Designing a minibinder for a DUF1524 protein

The target is a DUF1524 domain-containing protein from an Acidimicrobiaceae bacterium, and the sequence used here may be a single domain of it.

Target sequence: MSVPSVSLPVAAEYDSGYDRDHWGPHNSDLCRGAVGSPDPYTGSPIDTCNVDHVVALHEAHESGGWAWPAAQKQRFSQDPDNHVASRACVNQSKGADDISEWSDADIASSSACGGGYSVTPAGRCFLARTTLAIKLAWDLSVDQSEAEALGRTLAGCGDQAPGFSAQPQAPATTTPTTTVAPPDECVIAGRTAAQYDAVSGIGEVLSARLVEAQPFTSRADLEAVRGIGPARSEAVWSHFCAP

Starting binder, 94 residues: EKKYNISKKNRKKLISLLDELKKEGPEDVEKGEALAKKIKLFAMEIQKGLSKEEIKYLHELAKERLKGYKGRPSHVKIVLKQFARYNNDNYDND

Modelled complex:
């Protein structure tokens, strides 16, 4: 099958409002049984596993996700096409970097890796192909340095790689698609006690109860938890589900 | 009320690099990219000993110093995303 030529809009503003709590957990079990398998970026054996968001959540935020409702951010975090089991130290080195930002010097500076590892050509191709696919699927933008690095990397990935071009971001004009109510109900699930404890009015005891009782698909579900009345349910719901 | 235990030498070096980026990056894209990545690596090193509040202070300092940057926005993004990593953990991954 031919791979179509694709383009992504270029946009460039840093938005300081990134809050990881708006995006939630990946909910992936890819790390089950992954120890011993090769890391997709470096080929080194996974000794401790993380599930990596290939397009990191902060990168998605900067690429247009800052404008998304909470439910859309949560669906992005949970998109299995953006997940890979990775070696924890490599994942931590990558952080929120895009393909133009992440370097062997970053891996060498990571105290957890111990040195001696680099991103392989196959790892860079994997990063480039997946970044392009995810950004297309979610209507995300690239910055100029990222666009140049994607183009260079994809050109070297063989004849299965898609064509790529960047274009200036058009004004936000959406094509209307819609007669269907979106399936965008927020769900509060997979949160830690520390994440609940960060909510005003929620302490150690209530956070433990919330972890035990999750998931929550409504404020009514929250109010069923002992000690969670209307004020506390509003605080929890607003924290995780506010637009 | 809060006190910051940020090395005066490190703070001055960070400011110097940010100011050099702001001056040189608009005129020379390759130099701007090299400076932004140099700042990133320096930030990774100095963050190892800092609290979240101290790193947030450096984040705001860098943001203010790069305000109105006329070079590629990716140079600002590289720098500021590094300071959003408030500890050694990967905030975007579990």
């Amino acid at each position: 099958m031919s791979v179509p030529s694709v383009s992504l809009p270029v946009a460039a503003e840093y938005d300081s409002g990134y809050d990881r709590d708006h995006w939630g957990p990946h909910n992936s079990d890819l790390c089950r049984g992954a120890v011993g398998s090769p890391d997709p970026y470096t080929g080194s054996p996974i000794d401790t596993c993380n599930v990596d968001h290939v397009v990191a959540l902060h990168e998605a935020h900067e690429s247009g996700g800052w404008a998304w409702p909470a439910a859309q951010k949560q669906r992005f975090s949970q998109d299995p096409d953006n997940h890979v089991a990775s070696r924890a130290c490599v994942n931590q080195s990558k952080g929120a970097d895009d393909i133009s930002e992440w370097s062997d010097a970053d891996i060498a500076s990571s105290s957890a890796c111990g040195g001696g590892y680099s991103v392989t050509p196959a790892g860079r191709c994997f990063l480039a192909r997946t970044t392009l696919a995810i950004k297309l699927a979610w209507d995300l933008s690239v910055d100029q340095s990222e666009a140049e690095a994607l183009g260079r990397t994809l050109a070297g990935c063989g004849d299965q790689a898609p064509g790529f071009s960047a274009q200036p971001q058009a004004p936000a004009t959406t094509t209307p698609t819609t007669t269907v109510a979106p399936p965008d109900e927020c769900v509060i699930a997979g949160r830690t006690a520390a994440q609940y404890d960060a909510v005003s009015g929620i302490g150690e005891v209530l956070s433990a109860r919330l972890v035990e009782a999750q998931p929550f698909t409504s404020r009514a579900d929250l109010e069923a938890v002992r000690g969670i009345g209307p004020a506390r349910s509003e605080a929890v719901w607003s924290h995780f589900c506010a637009p | 009320e809060k006190k910051y235990n940020i090395s005066k030498k490190n703070r001055k070096k960070l400011i110097s690099l940010l100011d050099e980026l702001k001056k040189e990056g608009p005129e020379d894209v390759e130099k701007g990219e090299a400076l932004a990545k140099k700042i990133k690596l320096f930030a990774m090193e100095i963050q190892k000993g800092l609290s979240k509040e101290e790193i947030k202070y450096l984040h705001e300092l860098a943001k203010e110093r790069l305000k109105g940057y006329k070079g590629r926005p990716s140079h600002v993004k590289i720098v500021l995303k590094q300071f959003a990593r408030y500890n050694n953990d990967n905030y975007d991954n579990d």

The site on the target is largely acidic, with carboxylates at E59, D97, D98, E101, D106, D143, E146 and E148. It also includes the aromatic ring of Y14 and the positive charge of R20. The starting binder meets it with helices 2, 3 and 4, the loop before helix 4, and a C-terminal tail.

All structures and changes in binding described here are computed, and none has been checked by experiment. Each trial edits the binder and is compared with the baseline, the best design up to that point.

1. I78M changes a helix 4 isoleucine that rests against the target's E101. Predicted affinity rises, and the edit joins the baseline. Methionine lies against the same glutamate, while the binder's K37 loses its hydrogen bond to the backbone of target S100. A flexible, unbranched side chain may fit this spot more comfortably, though no new contact accounts for the gain.

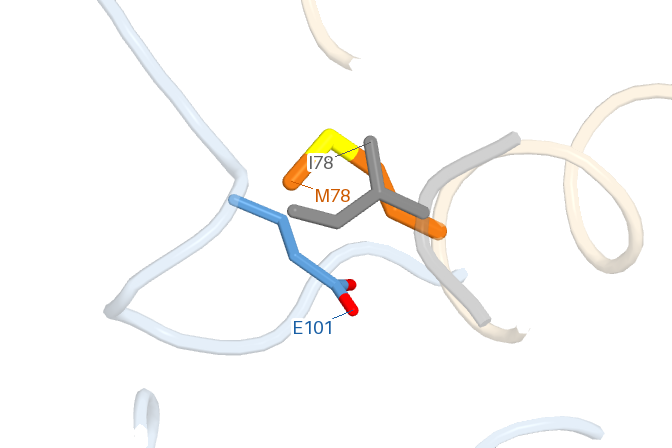
I78M, with the old side chain in gray, the new one in orange and the target's E101 in blue. Dashes in these pictures mark polar contacts in a single prediction; some don't hold up in repeat predictions, and the text doesn't count them.

2. R72H/Y91W alters two loop residues. R72 touches the target's Q144, hydrogen-bonds to S145 and forms a salt bridge with E148, while Y91 contacts target N91 and Q92. Computed binding goes down, so the baseline stays. Histidine only grazes Q144, tryptophan finds no lasting partner, and binder L41 and K63 also lose contacts. The missing salt bridge is a plausible cost, but either edit could be responsible.

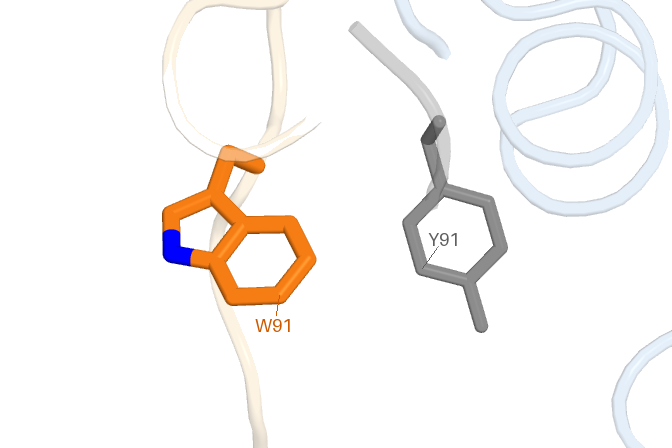
Y91W, with the old binder overlaid on the new pose and no target residue near enough to draw.

3. H59W/L80V replaces residues in helices 3 and 4 that both lean on the target's Y14, with H59 also hydrogen-bonding to it. The variant is expected to be a much weaker binder and is dropped. It has no reliable modelled placement on the target. Enlarging one side chain while shortening the other may spoil the fit around the tyrosine.

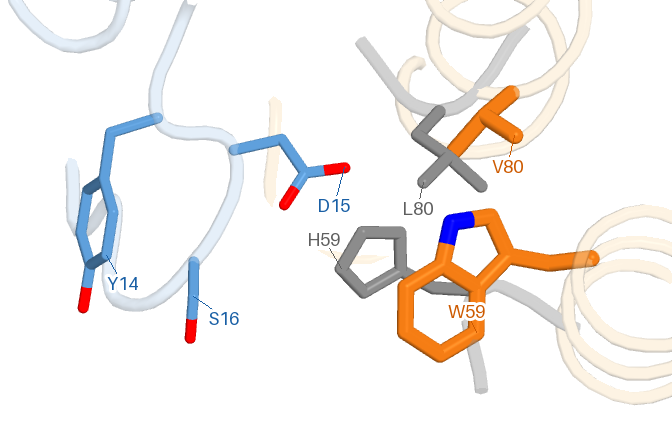
H59W/L80V with target residues Y14, D15 and S16.

4. L80N/D94E changes the leucine against target Y14 and the terminal aspartate, which just brushes target N50. Predicted affinity falls, and neither edit is kept. The binder shifts: N80 lies against target D15, E94 has no stable contact, and binder H59 and K63 lose their hydrogen bonds to Y14 and S16. Some contacts form elsewhere, but polar asparagine may be a poor substitute for leucine beside an aromatic ring.

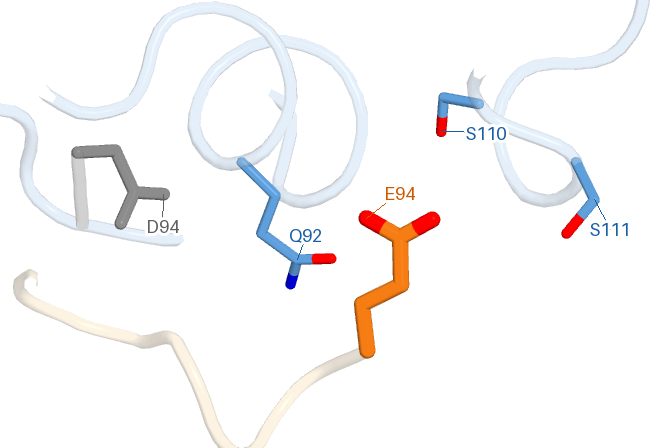
D94E with target Q92, S110 and S111, the old binder overlaid on the new pose.

5. K77R exchanges a helix 4 lysine that forms salt bridges with target E59, D98 and D143 and touches Y14 and E62. Computed binding goes down sharply, and lysine stays. No dependable bound arrangement emerges. Since arginine keeps the charge, the likely problem is fitting its broad guanidinium group where a compact ammonium group sat.

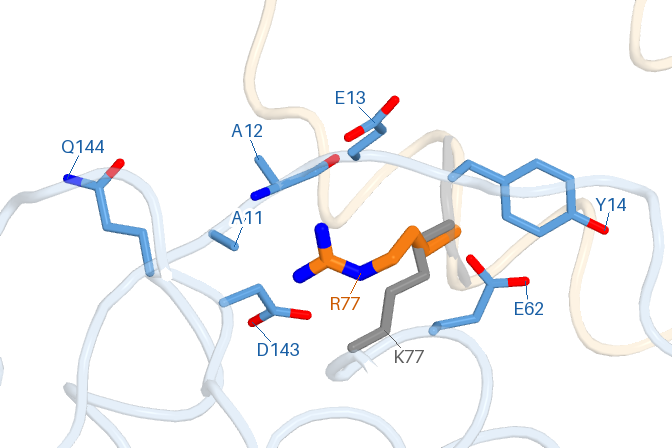
K77R overlaid on the earlier pose, with target residues including Y14, E62 and D143.

6. H59I/Y86I removes the histidine bonded to target Y14 and a helix 4 tyrosine with no persistent target contact. Predicted affinity falls steeply, leaving the baseline unchanged. Neither isoleucine engages the target, and the binder moves, separating its P73 from target A12 and its D92 from target R20. Isoleucine cannot supply histidine's hydrogen bond, which may explain the loss, although Y86 could also support the binder's fold.

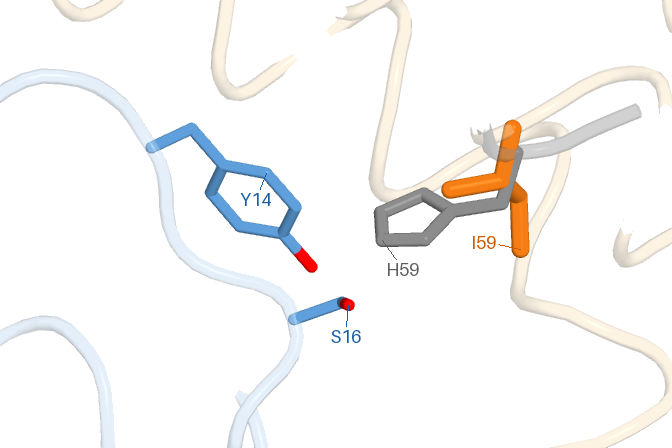
H59I with target Y14 and S16.

7. K81Y replaces a helix 4 lysine that pairs with target E59 and E101, lies against H58 and A96, and hydrogen-bonds to the A96 backbone. The result is expected to be a far weaker binder and is set aside. Its position on the target is uncertain. A bulky, neutral ring probably cannot stand in for a positive charge between carboxylates.

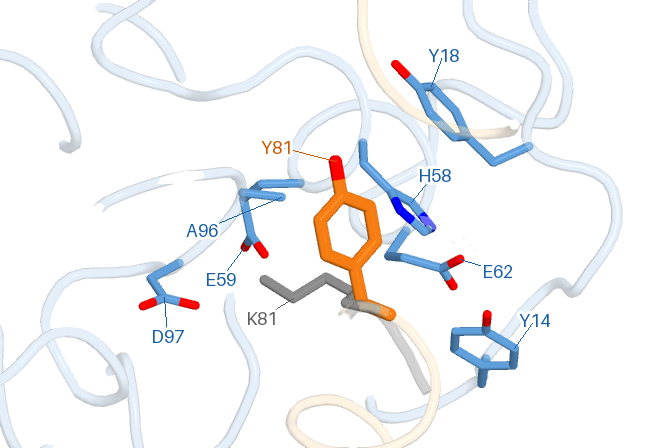
K81Y overlaid on the earlier pose, with target residues including H58, E59 and A96.

8. M44K/N88Y edits a helix 2 methionine resting on target D106 and a helix 4 asparagine without a regular partner. Computed binding goes up, and both edits are carried forward. K44 forms a salt bridge with D106 and a hydrogen bond to the backbone of target S93, while Y88 only skims target R20. Matching an acid with a positive charge is an appealing explanation, but neither edit is tested alone.

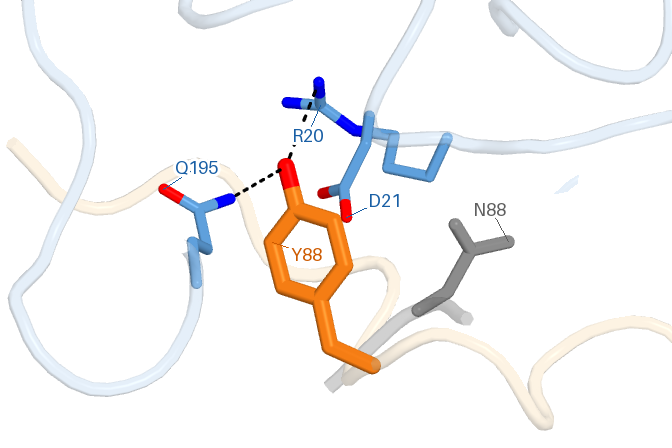
N88Y with target R20, D21 and Q195, the old binder overlaid on the new pose.

9. L80I swaps the leucine against target Y14 for its isomer. Predicted affinity falls a long way, so leucine remains. Isoleucine still touches Y14, and the contacts do not explain the result. Branching closer to the backbone may strain helix 4 or subtly change the packing.

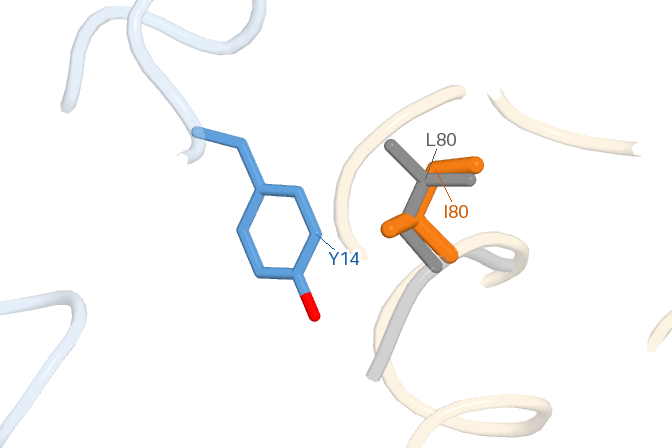
L80I with the target's Y14.

10. K77L returns to the lysine that now pairs with target E59, D98, D143 and E146 and touches E62. Computed binding goes down heavily, and the edit is discarded. The variant cannot be placed on the target with confidence. Leucine would leave these clustered acids without a countercharge; taken with K77R, this suggests that both charge and shape matter.

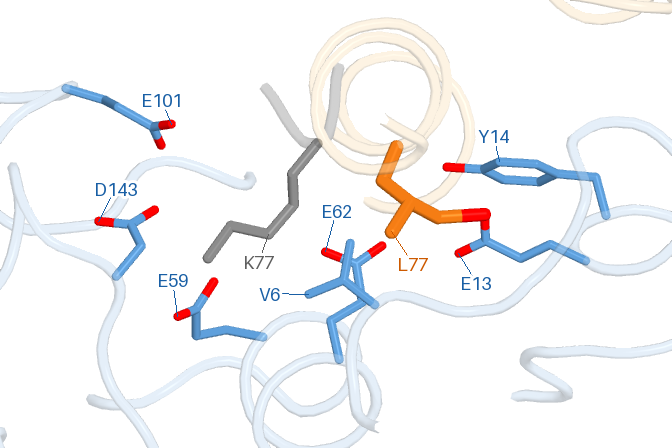
K77L with target residues including E59, E62, E101 and D143.

11. M78K puts lysine in place of the methionine lying against target E101. This design is expected to be a much weaker binder, and methionine is retained. There is no trustworthy model of its contacts. A nearby acid does not guarantee a useful salt bridge: binder K81 already pairs with E101, and more positive charge beside K77 and K81 may cost more than it returns.

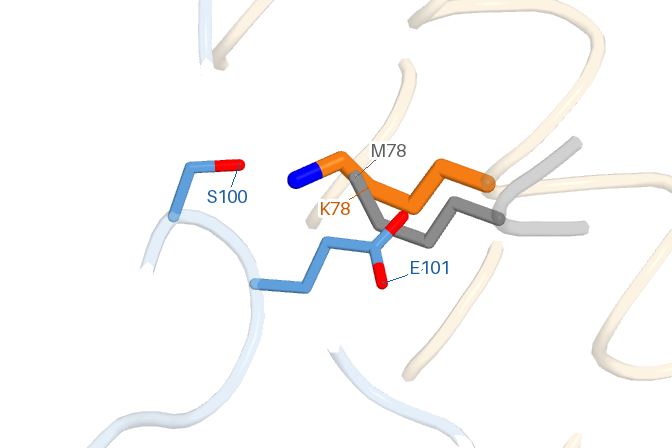
M78K with target S100 and E101.

12. K38E/I55R changes residues in helices 2 and 3, neither in steady contact with the target. Predicted affinity rises, and the pair enters the baseline. The new side chains also stay off the target, though binder Y91 now rests on target R20. Any effect is probably indirect, and the contacts do not reveal which edit matters.

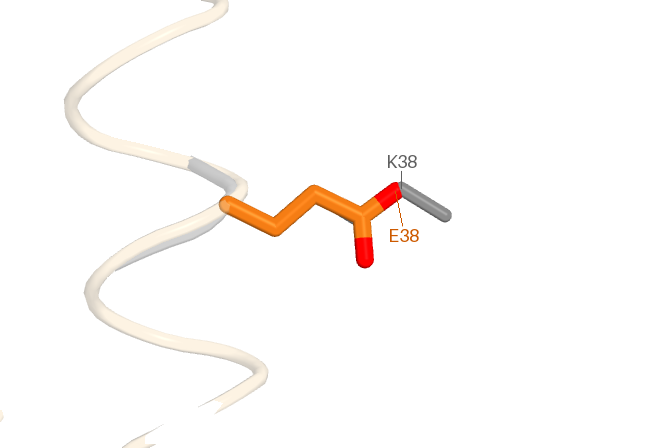
K38E, with no target residue near enough to draw.

13. E1M replaces the binder's first residue, which has no lasting contact with the target. Computed binding goes up, making this the baseline. M1 has no target partner either, but at the other end of the chain N87 meets target Y18, N90 meets target A194, and the N93 backbone hydrogen-bonds to target R20. These contacts may help, although how the edit would produce them is unclear.

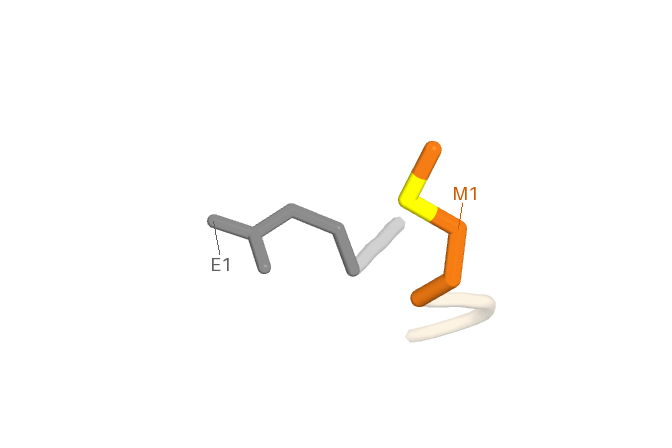
E1M, with no target residue within drawing distance.

14. S74V changes a serine near the start of helix 4 that hydrogen-bonds to target E101. Predicted affinity falls sharply, so serine stays. The modelling yields no convincing complex. Valine has no hydroxyl to offer the carboxylate, and its extra bulk may crowd this polar spot.

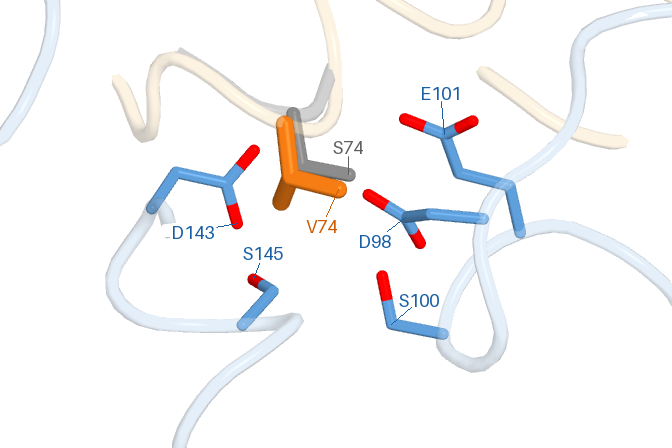
S74V overlaid on the earlier pose, with target D98, S100, E101, D143 and S145.

15. K37Q/Y91G alters a helix 2 lysine that grazes target S100 and E101, along with the tail tyrosine. Y91 now lies against target R20, D21, G24 and Q195 and hydrogen-bonds to D21 and R191. Computed binding goes down greatly, and both edits are dropped. Q37 bonds to the E101 backbone, but G91 makes only glancing contacts, and binder N87 and N90 lose their hold on target Y18 and A194. Removing the ring plausibly loosens the tail, though K37Q may contribute.

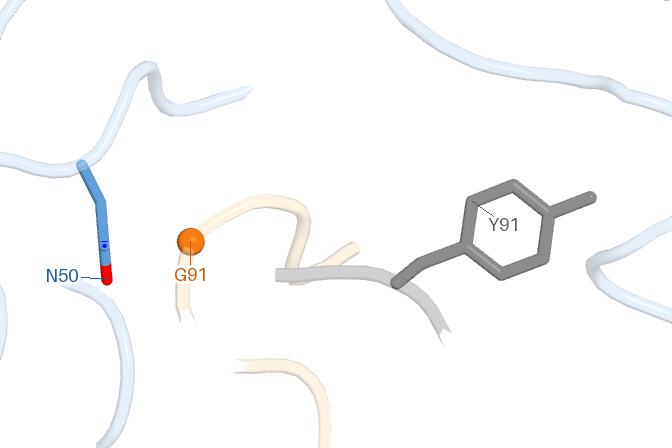
Y91G with target N50, the old binder overlaid on the new pose.

16. R85Y replaces a helix 4 arginine that hydrogen-bonds to the backbone of target Q92. The variant is expected to be a weaker binder and is not kept. Tyrosine instead sits against target G95 and bonds to the A96 backbone, while binder K63 and N90 lose contacts. The new local interactions apparently do not repay those given up.

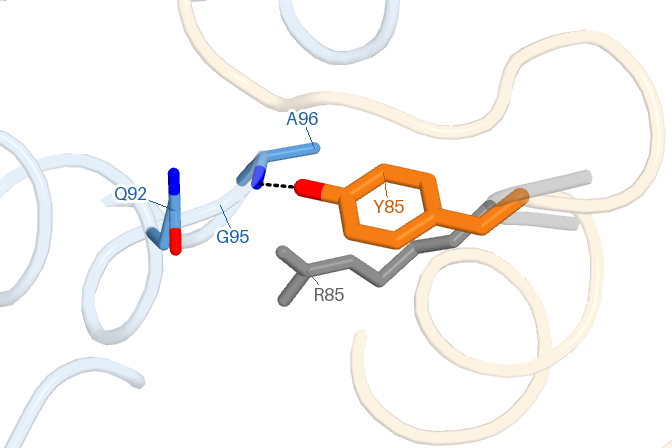
R85Y with target Q92, G95 and A96.

The best design overall comes from trial 13 and carries E1M/K38E/M44K/I55R/I78M/N88Y. Its predicted affinity is far above that of the starting binder, and its interface is modelled with confidence.

Final sequence: MKKYNISKKNRKKLISLLDELKKEGPEDVEKGEALAKEIKLFAKEIQKGLSKEERKYLHELAKERLKGYKGRPSHVKMVLKQFARYNYDNYDND

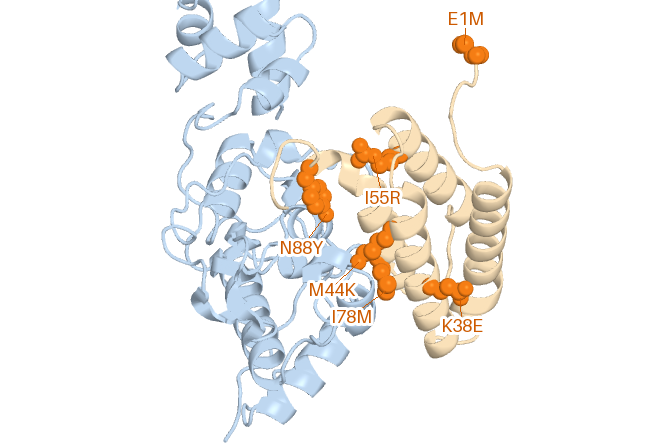
The final complex, with the target in pale blue, the binder in pale orange and side chains that differ from the start as orange spheres.

The predictions favor a binder that places positive charge precisely on this acidic surface. Helix 4 supplies the core, with lysine at 77 facing target E59 and D143 and lysine at 81 facing E59 and E101. Around it, binder K40 pairs with target D97 and D106, K44 with D106, and R72 with E148, although their separate contributions are untested.

Elsewhere on the binder, the favored side chains are a small hydrogen-bonding serine at 74, a flexible, uncharged methionine at 78, and an arginine at 85 that reaches the target backbone. Leucine at 80 and histidine at 59 hold the target's Y14, and tyrosine at 91 appears to anchor the tail near target R20 and D21. The evidence for 59 and 91 comes only from paired edits.

The predictions argue against removing the core lysines, adding a lysine at 78 simply because an acid is close, or trading hydrogen-bonding side chains for nonpolar ones. Even conservative swaps, arginine at 77 or isoleucine at 80, are best avoided, since this target appears to select for shape as well as chemistry.